# Mutating a minibinder against a STAS/SEC14 domain-containing protein

The binder covered a largely helical surface of a STAS/SEC14 domain-containing protein from Microscilla. On one side lay an acidic stretch with an exposed proline, and on the other a patch of nonpolar side chains bordered by polar ones. All structures were modelled, and the changes in binding described here were computed rather than measured.

Target sequence: MLQELFNSDFCTISFNKSQQNIQIAWQTPPVAIENQDFKDSLSQLVLVIEAYQPVSLIINAEYFNFTIEPELQEWYQQNIITKYLEANIKKIGIIKPQDFVTGLSMEQMFKAVVSSGKISLSFFNDIDAVNDWLNEQEIAA

Starting binder sequence: SMTLAEEIRFLREIRKRFSLSPFRRLLRYLSRMVEFEDKKEPDPEAERFLAEFKRAFEKKKAAQ

In silico complex, binder last:
Amino acid sequence: MLQELFNSDFCTISFNKSQQNIQIAWQTPPVAIENQDFKDSLSQLVLVIEAYQPVSLIINAEYFNFTIEPELQEWYQQNIITKYLEANIKKIGIIKPQDFVTGLSMEQMFKAVVSSGKISLSFFNDIDAVNDWLNEQEIAA
Amino acid sequence: SMTLAEEIRFLREIRKRFSLSPFRRLLRYLSRMVEFEDKKEPDPEAERFLAEFKRAFEKKKAAQ
């Protein structure tokens, strides 16, 4: 059962108790999203993560249309990724944005954590693919 | 079969939907990335690539 915890013009944040994951779903806002709106939304996500301690995170960026410029990518790496690591989040599944440039900026934003291998992070076309991936059982040889 | 007028209208609708907007946004983003990385460690190859990409964008813009 998915419980909505936060709702704004820019995103919703929900907790799935049975899967122990948090989903942040970006929305199409009535006004153009700016850097501070992005930061404020992610600060809320951190508070929710700290309170609910999920094992995994779903980032639904399908309708996200905001080019994350390099300075903001660095801010995210320093302020948000560090919180994911502190909370022991193991998997992050991202539903790709429809906007190509937005998607490119997001991939760059996550490049260092993907390369580190500390969090298993992958991009997907839809929520069903993410859920299948999150529910995969590790098969012992 | 389509008339000439219908064909022209169809092509205009396709051109309107495939605007320069995605290319402009990509060029702007790449420019910001090069500028940001140059503050850390200058990369002449990245600057040359961006200049070539910018010329291709302007050629495409002129063709529309």

The 64-residue binder initially met the target through its second helix. Each step mutated the baseline, the best design up to that point, and was compared with it. Mutated residues always belong to the binder, and residues numbered 65 or higher to the target.

## Arg25 to Ser, Leu26 to Asn and Met33 to Glu

Changing Arg25 to Ser, Leu26 to Asn and Met33 to Glu reduced predicted binding. In the second helix, Arg25 had formed a hydrogen bond to the target's Thr67 and a salt bridge to Asp99. Both it and Leu26 had rested on Val101, while Met33 lay against Pro70 and Gln108. The variant could not be placed reliably. Lost charge pairing and nonpolar contact probably contributed, though their shares could not be separated.

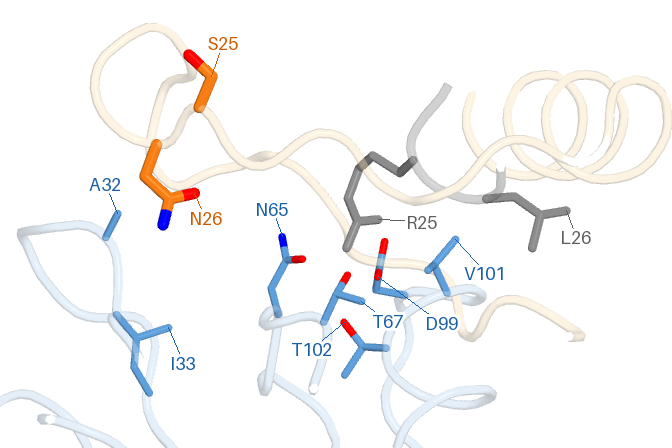
Arg25 to Ser and Leu26 to Asn, overlaid on the earlier pose near Thr67, Asp99 and Val101, with old side chains gray, new ones orange and target residues blue. Only one of the repeated predictions is pictured each time, with dashes for its possible hydrogen bonds; the text follows the consensus of the predictions, so the two can differ.

## Tyr29 to Gly

Tyr29 to Gly scored below the baseline. From the middle of the second helix, the tyrosine had covered the target's Thr67, Val101 and Ser105 and hydrogen bonded to Gln73. Glycine offers no side chain for either role and tends to destabilize helices, which may explain why no dependable pose emerged.

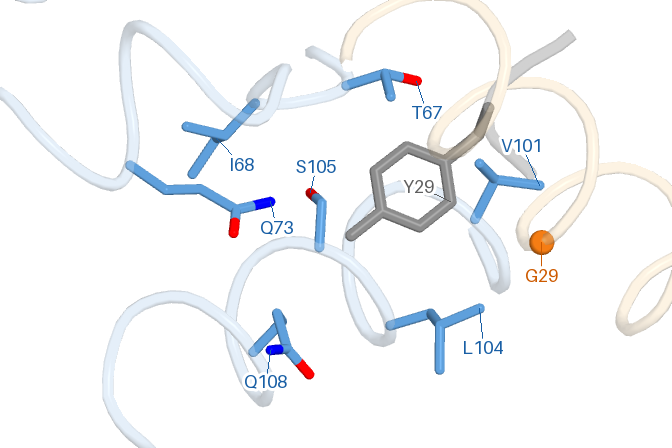
Tyr29 to Gly, overlaid on the earlier pose beside Thr67, Gln73, Val101 and Ser105.

## Met33 to Gln

Met33 to Gln was predicted to diminish binding. The methionine's contacts with the target's Pro70 and Gln108 gave way to an uncertain pose. Glutamine is similar in length but ends in a polar amide, suggesting that methionine's nonpolar character mattered here.

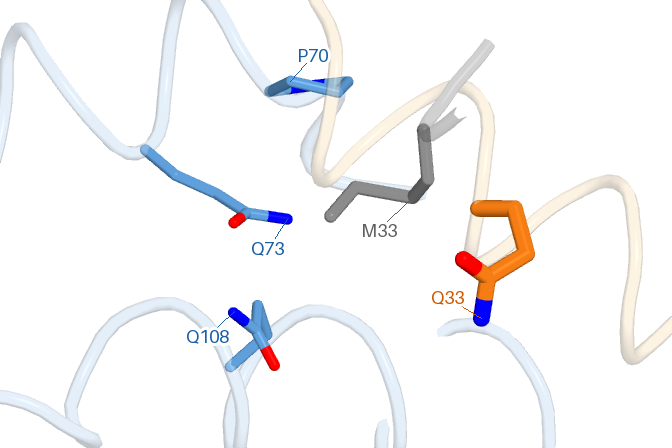
Met33 to Gln, overlaid on the earlier pose near Pro70, Gln73 and Gln108.

## Pro22 to Gln, Arg32 to Leu and Asp43 to Asn

Together, Pro22 to Gln, Arg32 to Leu and Asp43 to Asn scored far above the starting design and became the baseline. Arg32 had formed salt bridges with the target's Glu69 and Glu71 and leaned on Pro70, whereas leucine simply lay against Glu69 and Pro70. Position 22 only grazed Val101 before and after, and loop position 43 had no lasting contact. These contacts did not explain the gain, and no single mutation could be credited.

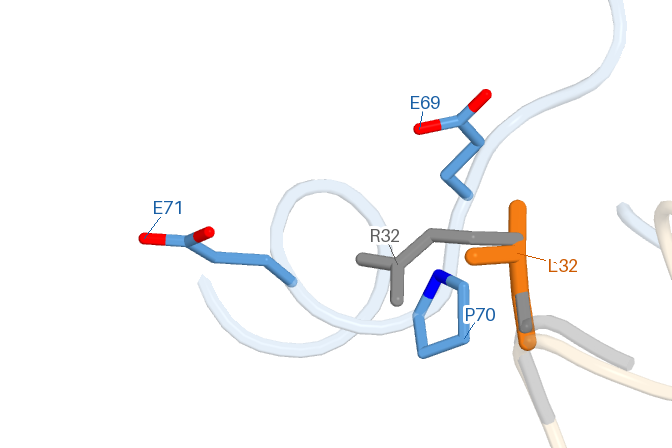
Arg32 to Leu beside Glu69, Pro70 and Glu71.

## Leu26 to Ile and Lys40 to Asn

Predicted binding was greatly reduced by Leu26 to Ile with Lys40 to Asn. Leu26 had touched the target's Val101, and Lys40, further along the same helix, had paired with Glu74. No convincing pose remained. Asparagine cannot form that salt bridge, and isoleucine branches closer to the backbone than leucine, so either could have been responsible.

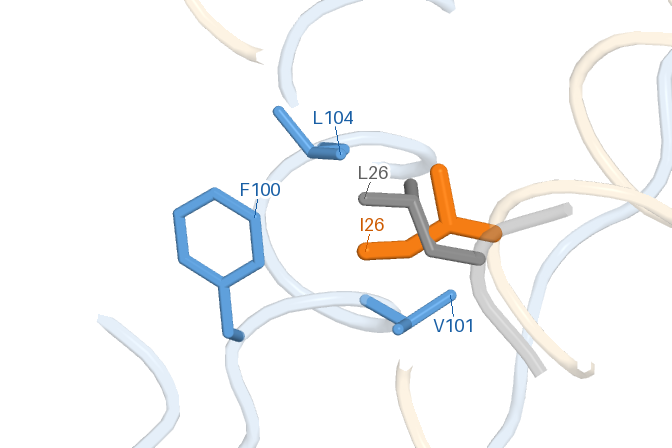
Leu26 to Ile near Phe100, Val101 and Leu104.

## Ala51 to Lys

Ala51 to Lys left predicted binding essentially unchanged and was not retained. Neither residue at this third-helix position made sustained contact with the target, so the added charge apparently had little to act on.

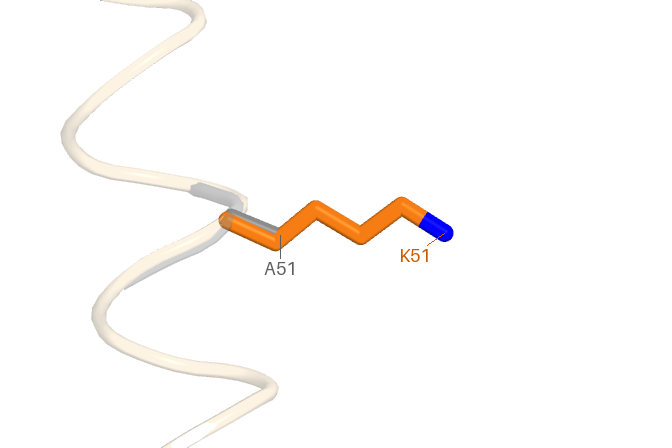
Ala51 to Lys, with no target residue close enough to draw.

## Phe18 to Tyr and Leu32 to Ser

The variant carrying Phe18 to Tyr and Leu32 to Ser scored below the baseline. At loop position 18, tyrosine preserved the contact with the target's Phe100, which the binder's Ile14 now also touched. Ser32 exchanged leucine's packing against Glu69 and Pro70 for a hydrogen bond to Glu69. Uncovering the proline may have cost more than that bond returned, although the tyrosine could also have contributed.

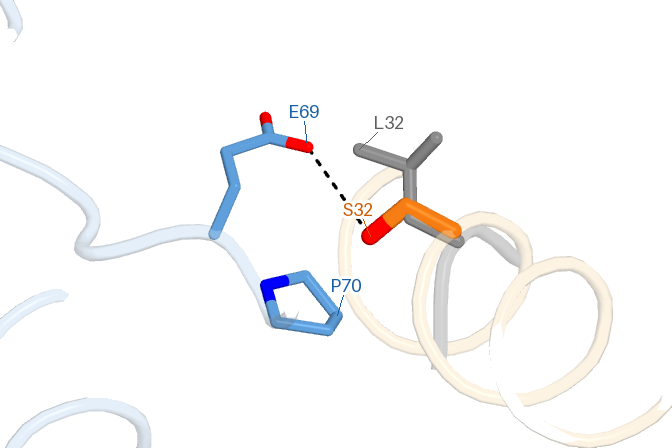
Leu32 to Ser next to Glu69 and Pro70.

## Phe18 to Met and Gln22 to Phe

Phe18 to Met combined with Gln22 to Phe was predicted to diminish binding sharply. Phe18 had rested on the target's Phe100 and Gln22 had brushed Val101, but the variant's placement was unreliable. Losing the aromatic pairing or adding bulk at position 22 might each have disturbed the fit.

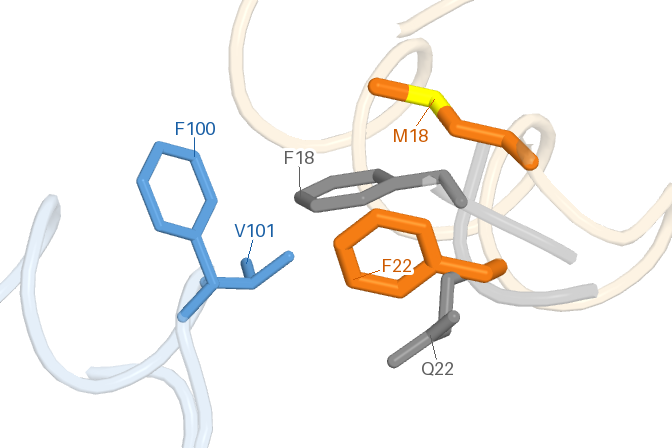
Gln22 to Phe and Phe18 to Met near Phe100 and Val101.

## Phe18 to Ile, Leu32 to Val and Lys40 to Arg

With Phe18 to Ile, Leu32 to Val and Lys40 to Arg, predicted binding was reduced. Each kept its target partners: Ile18 met Phe100, Val32 met Glu69 and Pro70, and Arg40 paired with Glu74. Elsewhere in the binder, Ile14 reached Phe100 and Gln22 hydrogen bonded to Asp99, while Phe36 lost touch with Glu74. The smaller side chains at 18 and 32 perhaps fitted less snugly, but the contacts offered no clear cause.

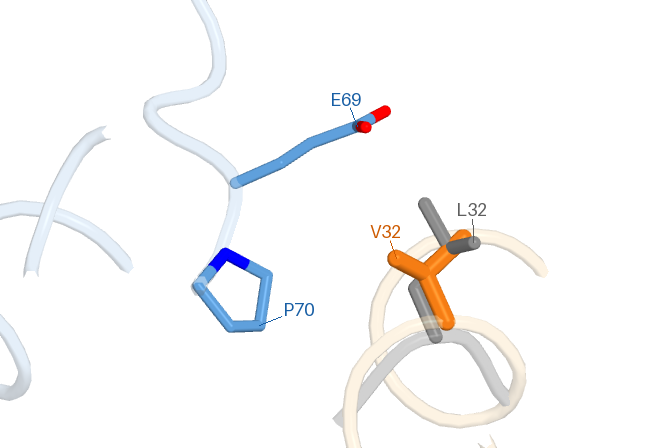
Leu32 to Val against Glu69 and Pro70.

## Glu7 to Gln and Leu32 to Arg

Glu7 to Gln together with Leu32 to Arg was predicted to boost binding, and both were carried forward. In the first helix, Glu7 had lacked a stable partner, whereas Gln7 hydrogen bonded to the target's Gln108. Arg32 recovered its salt bridges to Glu69 and Glu71 while still covering Pro70, a natural match for a long side chain with a positive tip. The backbone of the binder's Met2 also bonded to Lys111, and Leu11 reached Phe100.

Neither mutation was isolated. However, the return of arginine suggested that the earlier large gain had not depended on leucine.

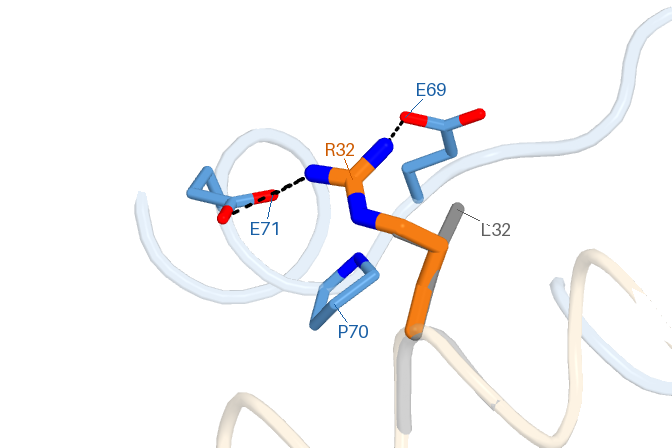
Leu32 to Arg beside Glu69, Pro70 and Glu71.

## Arg28 to Lys

Arg28 to Lys scored about level with the baseline, so arginine stayed. Its salt bridge from the second helix to the target's Glu69 disappeared, and lysine found no regular partner. That bridge seemed dispensable, perhaps because Arg32 also engaged Glu69.

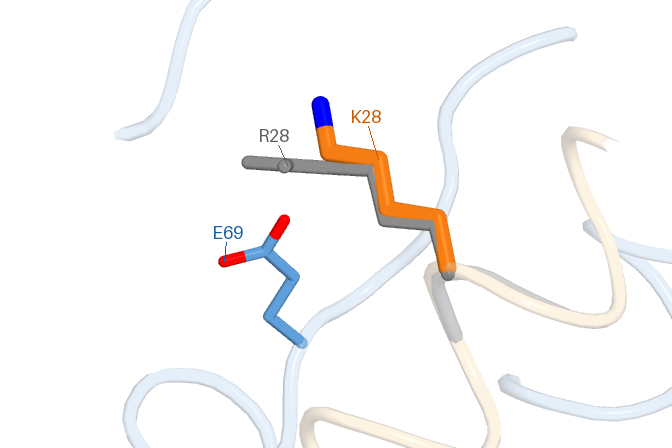
Arg28 to Lys near Glu69.

## Phe18 to Gln, Arg32 to Leu and Met33 to Glu

Phe18 to Gln, Arg32 to Leu and Met33 to Glu jointly scored far below the baseline. The original residues had engaged the target's Phe100, the Glu69 to Glu71 stretch and Gln108, and their replacements yielded no trustworthy pose. Since an earlier baseline had tolerated Leu32, the polar substitutions were the likelier causes. Glu33 also brought negative charge toward an already acidic region.

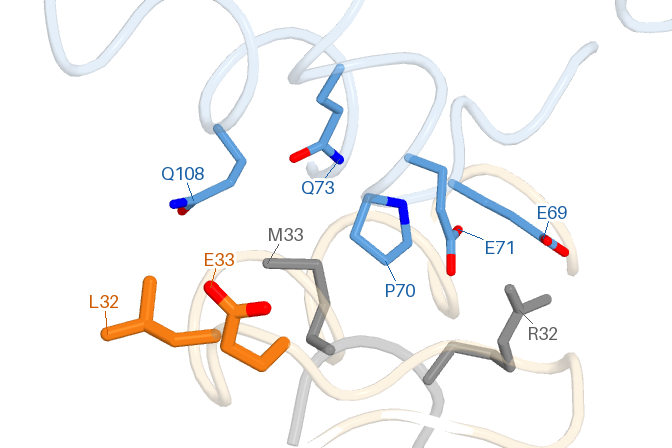
Arg32 to Leu and Met33 to Glu, overlaid on the earlier pose near Glu69, Pro70, Glu71 and Gln108.

## Tyr29 to Ser

Predicted binding was strongly reduced by Tyr29 to Ser. In this baseline the tyrosine had spanned the target's Thr67, Val101, Leu104 and Ser105 and bonded to Gln73, and without it the pose was uncertain. Serine keeps a hydroxyl but holds it near the backbone. Taken with the glycine result, this pointed to a need for the ring's bulk and reach.

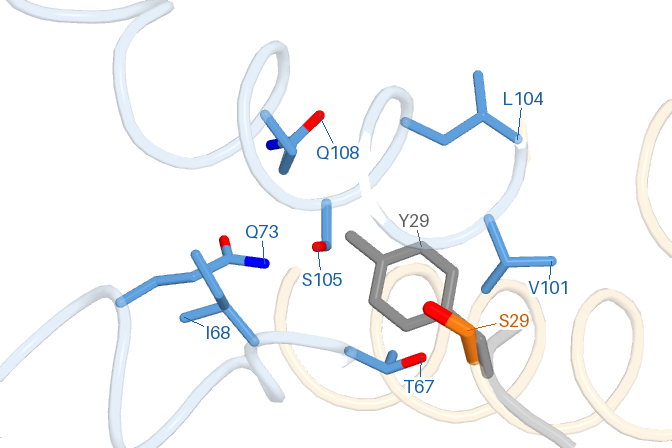
Tyr29 to Ser among Thr67, Gln73, Val101, Leu104 and Ser105.

## Met2 to Ile and Leu26 to Lys

Met2 to Ile paired with Leu26 to Lys was predicted to diminish binding greatly. The pose shifted, and position 2 gave up its backbone bond to the target's Lys111 to lie against Phe100. Leu26 had only skimmed Val101 and Leu104, whereas Lys26 rested on Val101, hydrogen bonded to Asn65 and paired with Asp99.

The binder's Phe10 gained contact with Phe100 and Val101, but Leu11 and Phe18 left Phe100, and Arg25 switched its hydrogen bond from Thr67 to the target's Asn35. The new contacts apparently did not compensate for those displaced, whichever mutation drove the shift.

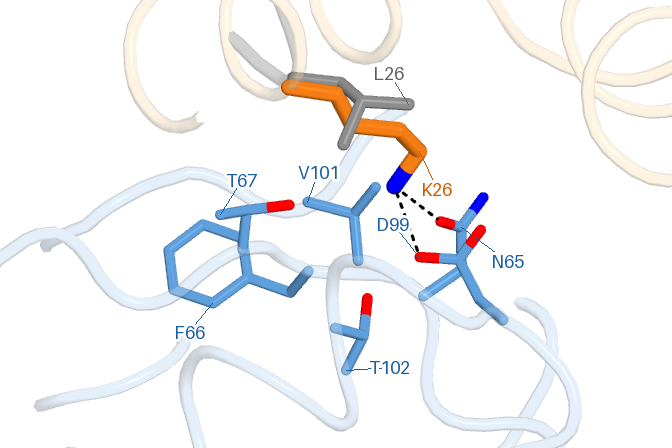
Leu26 to Lys near Asn65, Asp99 and Val101, with the old binder overlaid on the new pose.

## Met33 to Phe

On its own, Met33 to Phe scored far below the baseline. Phenylalanine touched the same target residues, Pro70 and Gln108, but the neighboring Arg32 lost its packing on Pro70. A rigid ring may have crowded a space that flexible methionine fitted. Alongside the glutamine result, this suggested that both shape and polarity mattered.

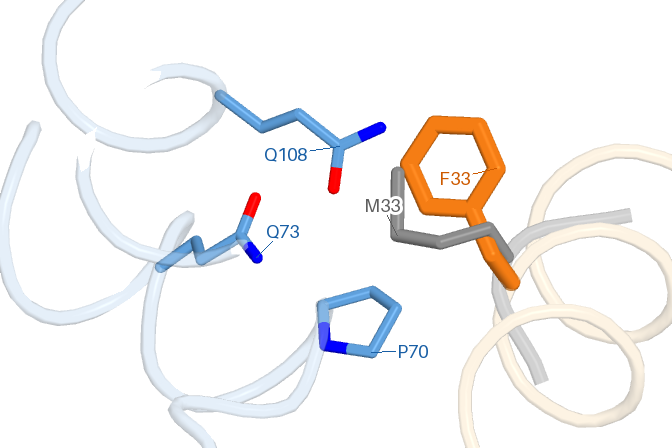
Met33 to Phe near Pro70, Gln73 and Gln108.

## Phe49 to Leu

Predicted binding was greatly improved by Phe49 to Leu, which was adopted. Neither side chain at this third-helix position had persistent contact with the target. Elsewhere, the binder's Leu26 gained contact with Phe100 and Tyr29 lost contact with Val101. The effect was presumably indirect, perhaps through repacking of the binder's helices, as these small changes did not account for its size.

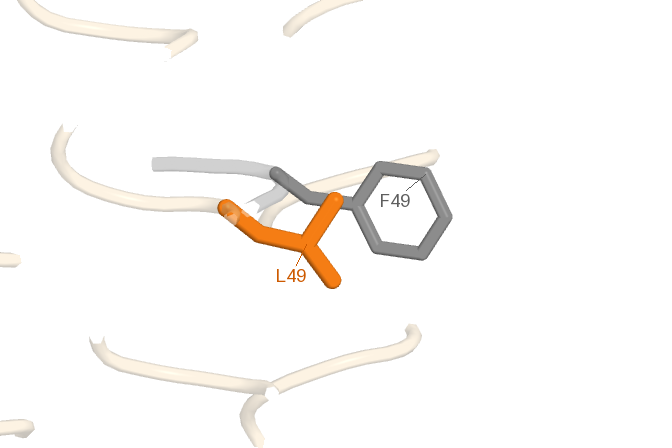
Phe49 to Leu, with no target residue near enough to show.

## The resulting design

The best design carried Glu7 to Gln, Pro22 to Gln, Asp43 to Asn and Phe49 to Leu, with position 32 back at arginine. It scored far above the start, and its interface was predicted with confidence.

Final binder sequence: SMTLAEQIRFLREIRKRFSLSQFRRLLRYLSRMVEFEDKKEPNPEAERLLAEFKRAFEKKKAAQ

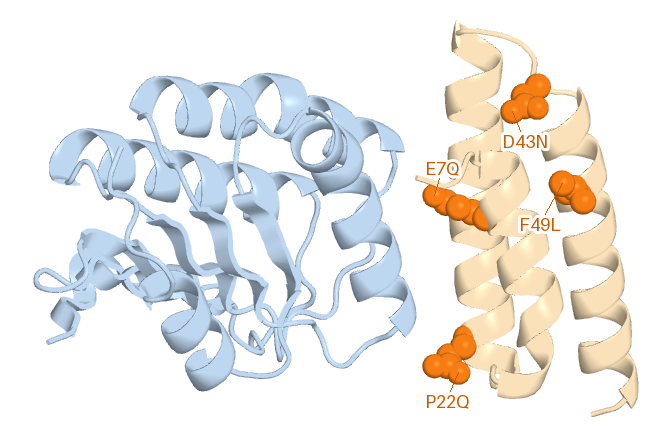
The final complex, with the target pale blue, the binder pale orange and side chains that differ from the start shown as orange spheres.

## What the target wants from a binder

The predictions favored keeping the second helix's contact face. The clearest preferences were tyrosine at 29, covering the target's Thr67, Leu104 and Ser105 and bonding to Gln73, and a flexible nonpolar methionine at 33 against Pro70 and Gln108.

Around these, the favored model matched positive binder residues to target acids: Arg25 to Asp99, Arg32 to Glu69 and Glu71, and Lys40 to Glu74. It placed nonpolar Leu11, Phe18 and Leu26 on the target's Phe100, Phe36 over Pro70, and polar Gln7 against Gln108. These assignments were less certain, since none was tested alone.

The predictions argued against small residues at 29 and polar or bulky aromatic ones at 33. Replacements at 18 and 26 also fared poorly, though always alongside other mutations. Lysine at 28 or 51 made little difference, while the preference for leucine at 49 showed that a position outside the interface could strongly affect predicted binding.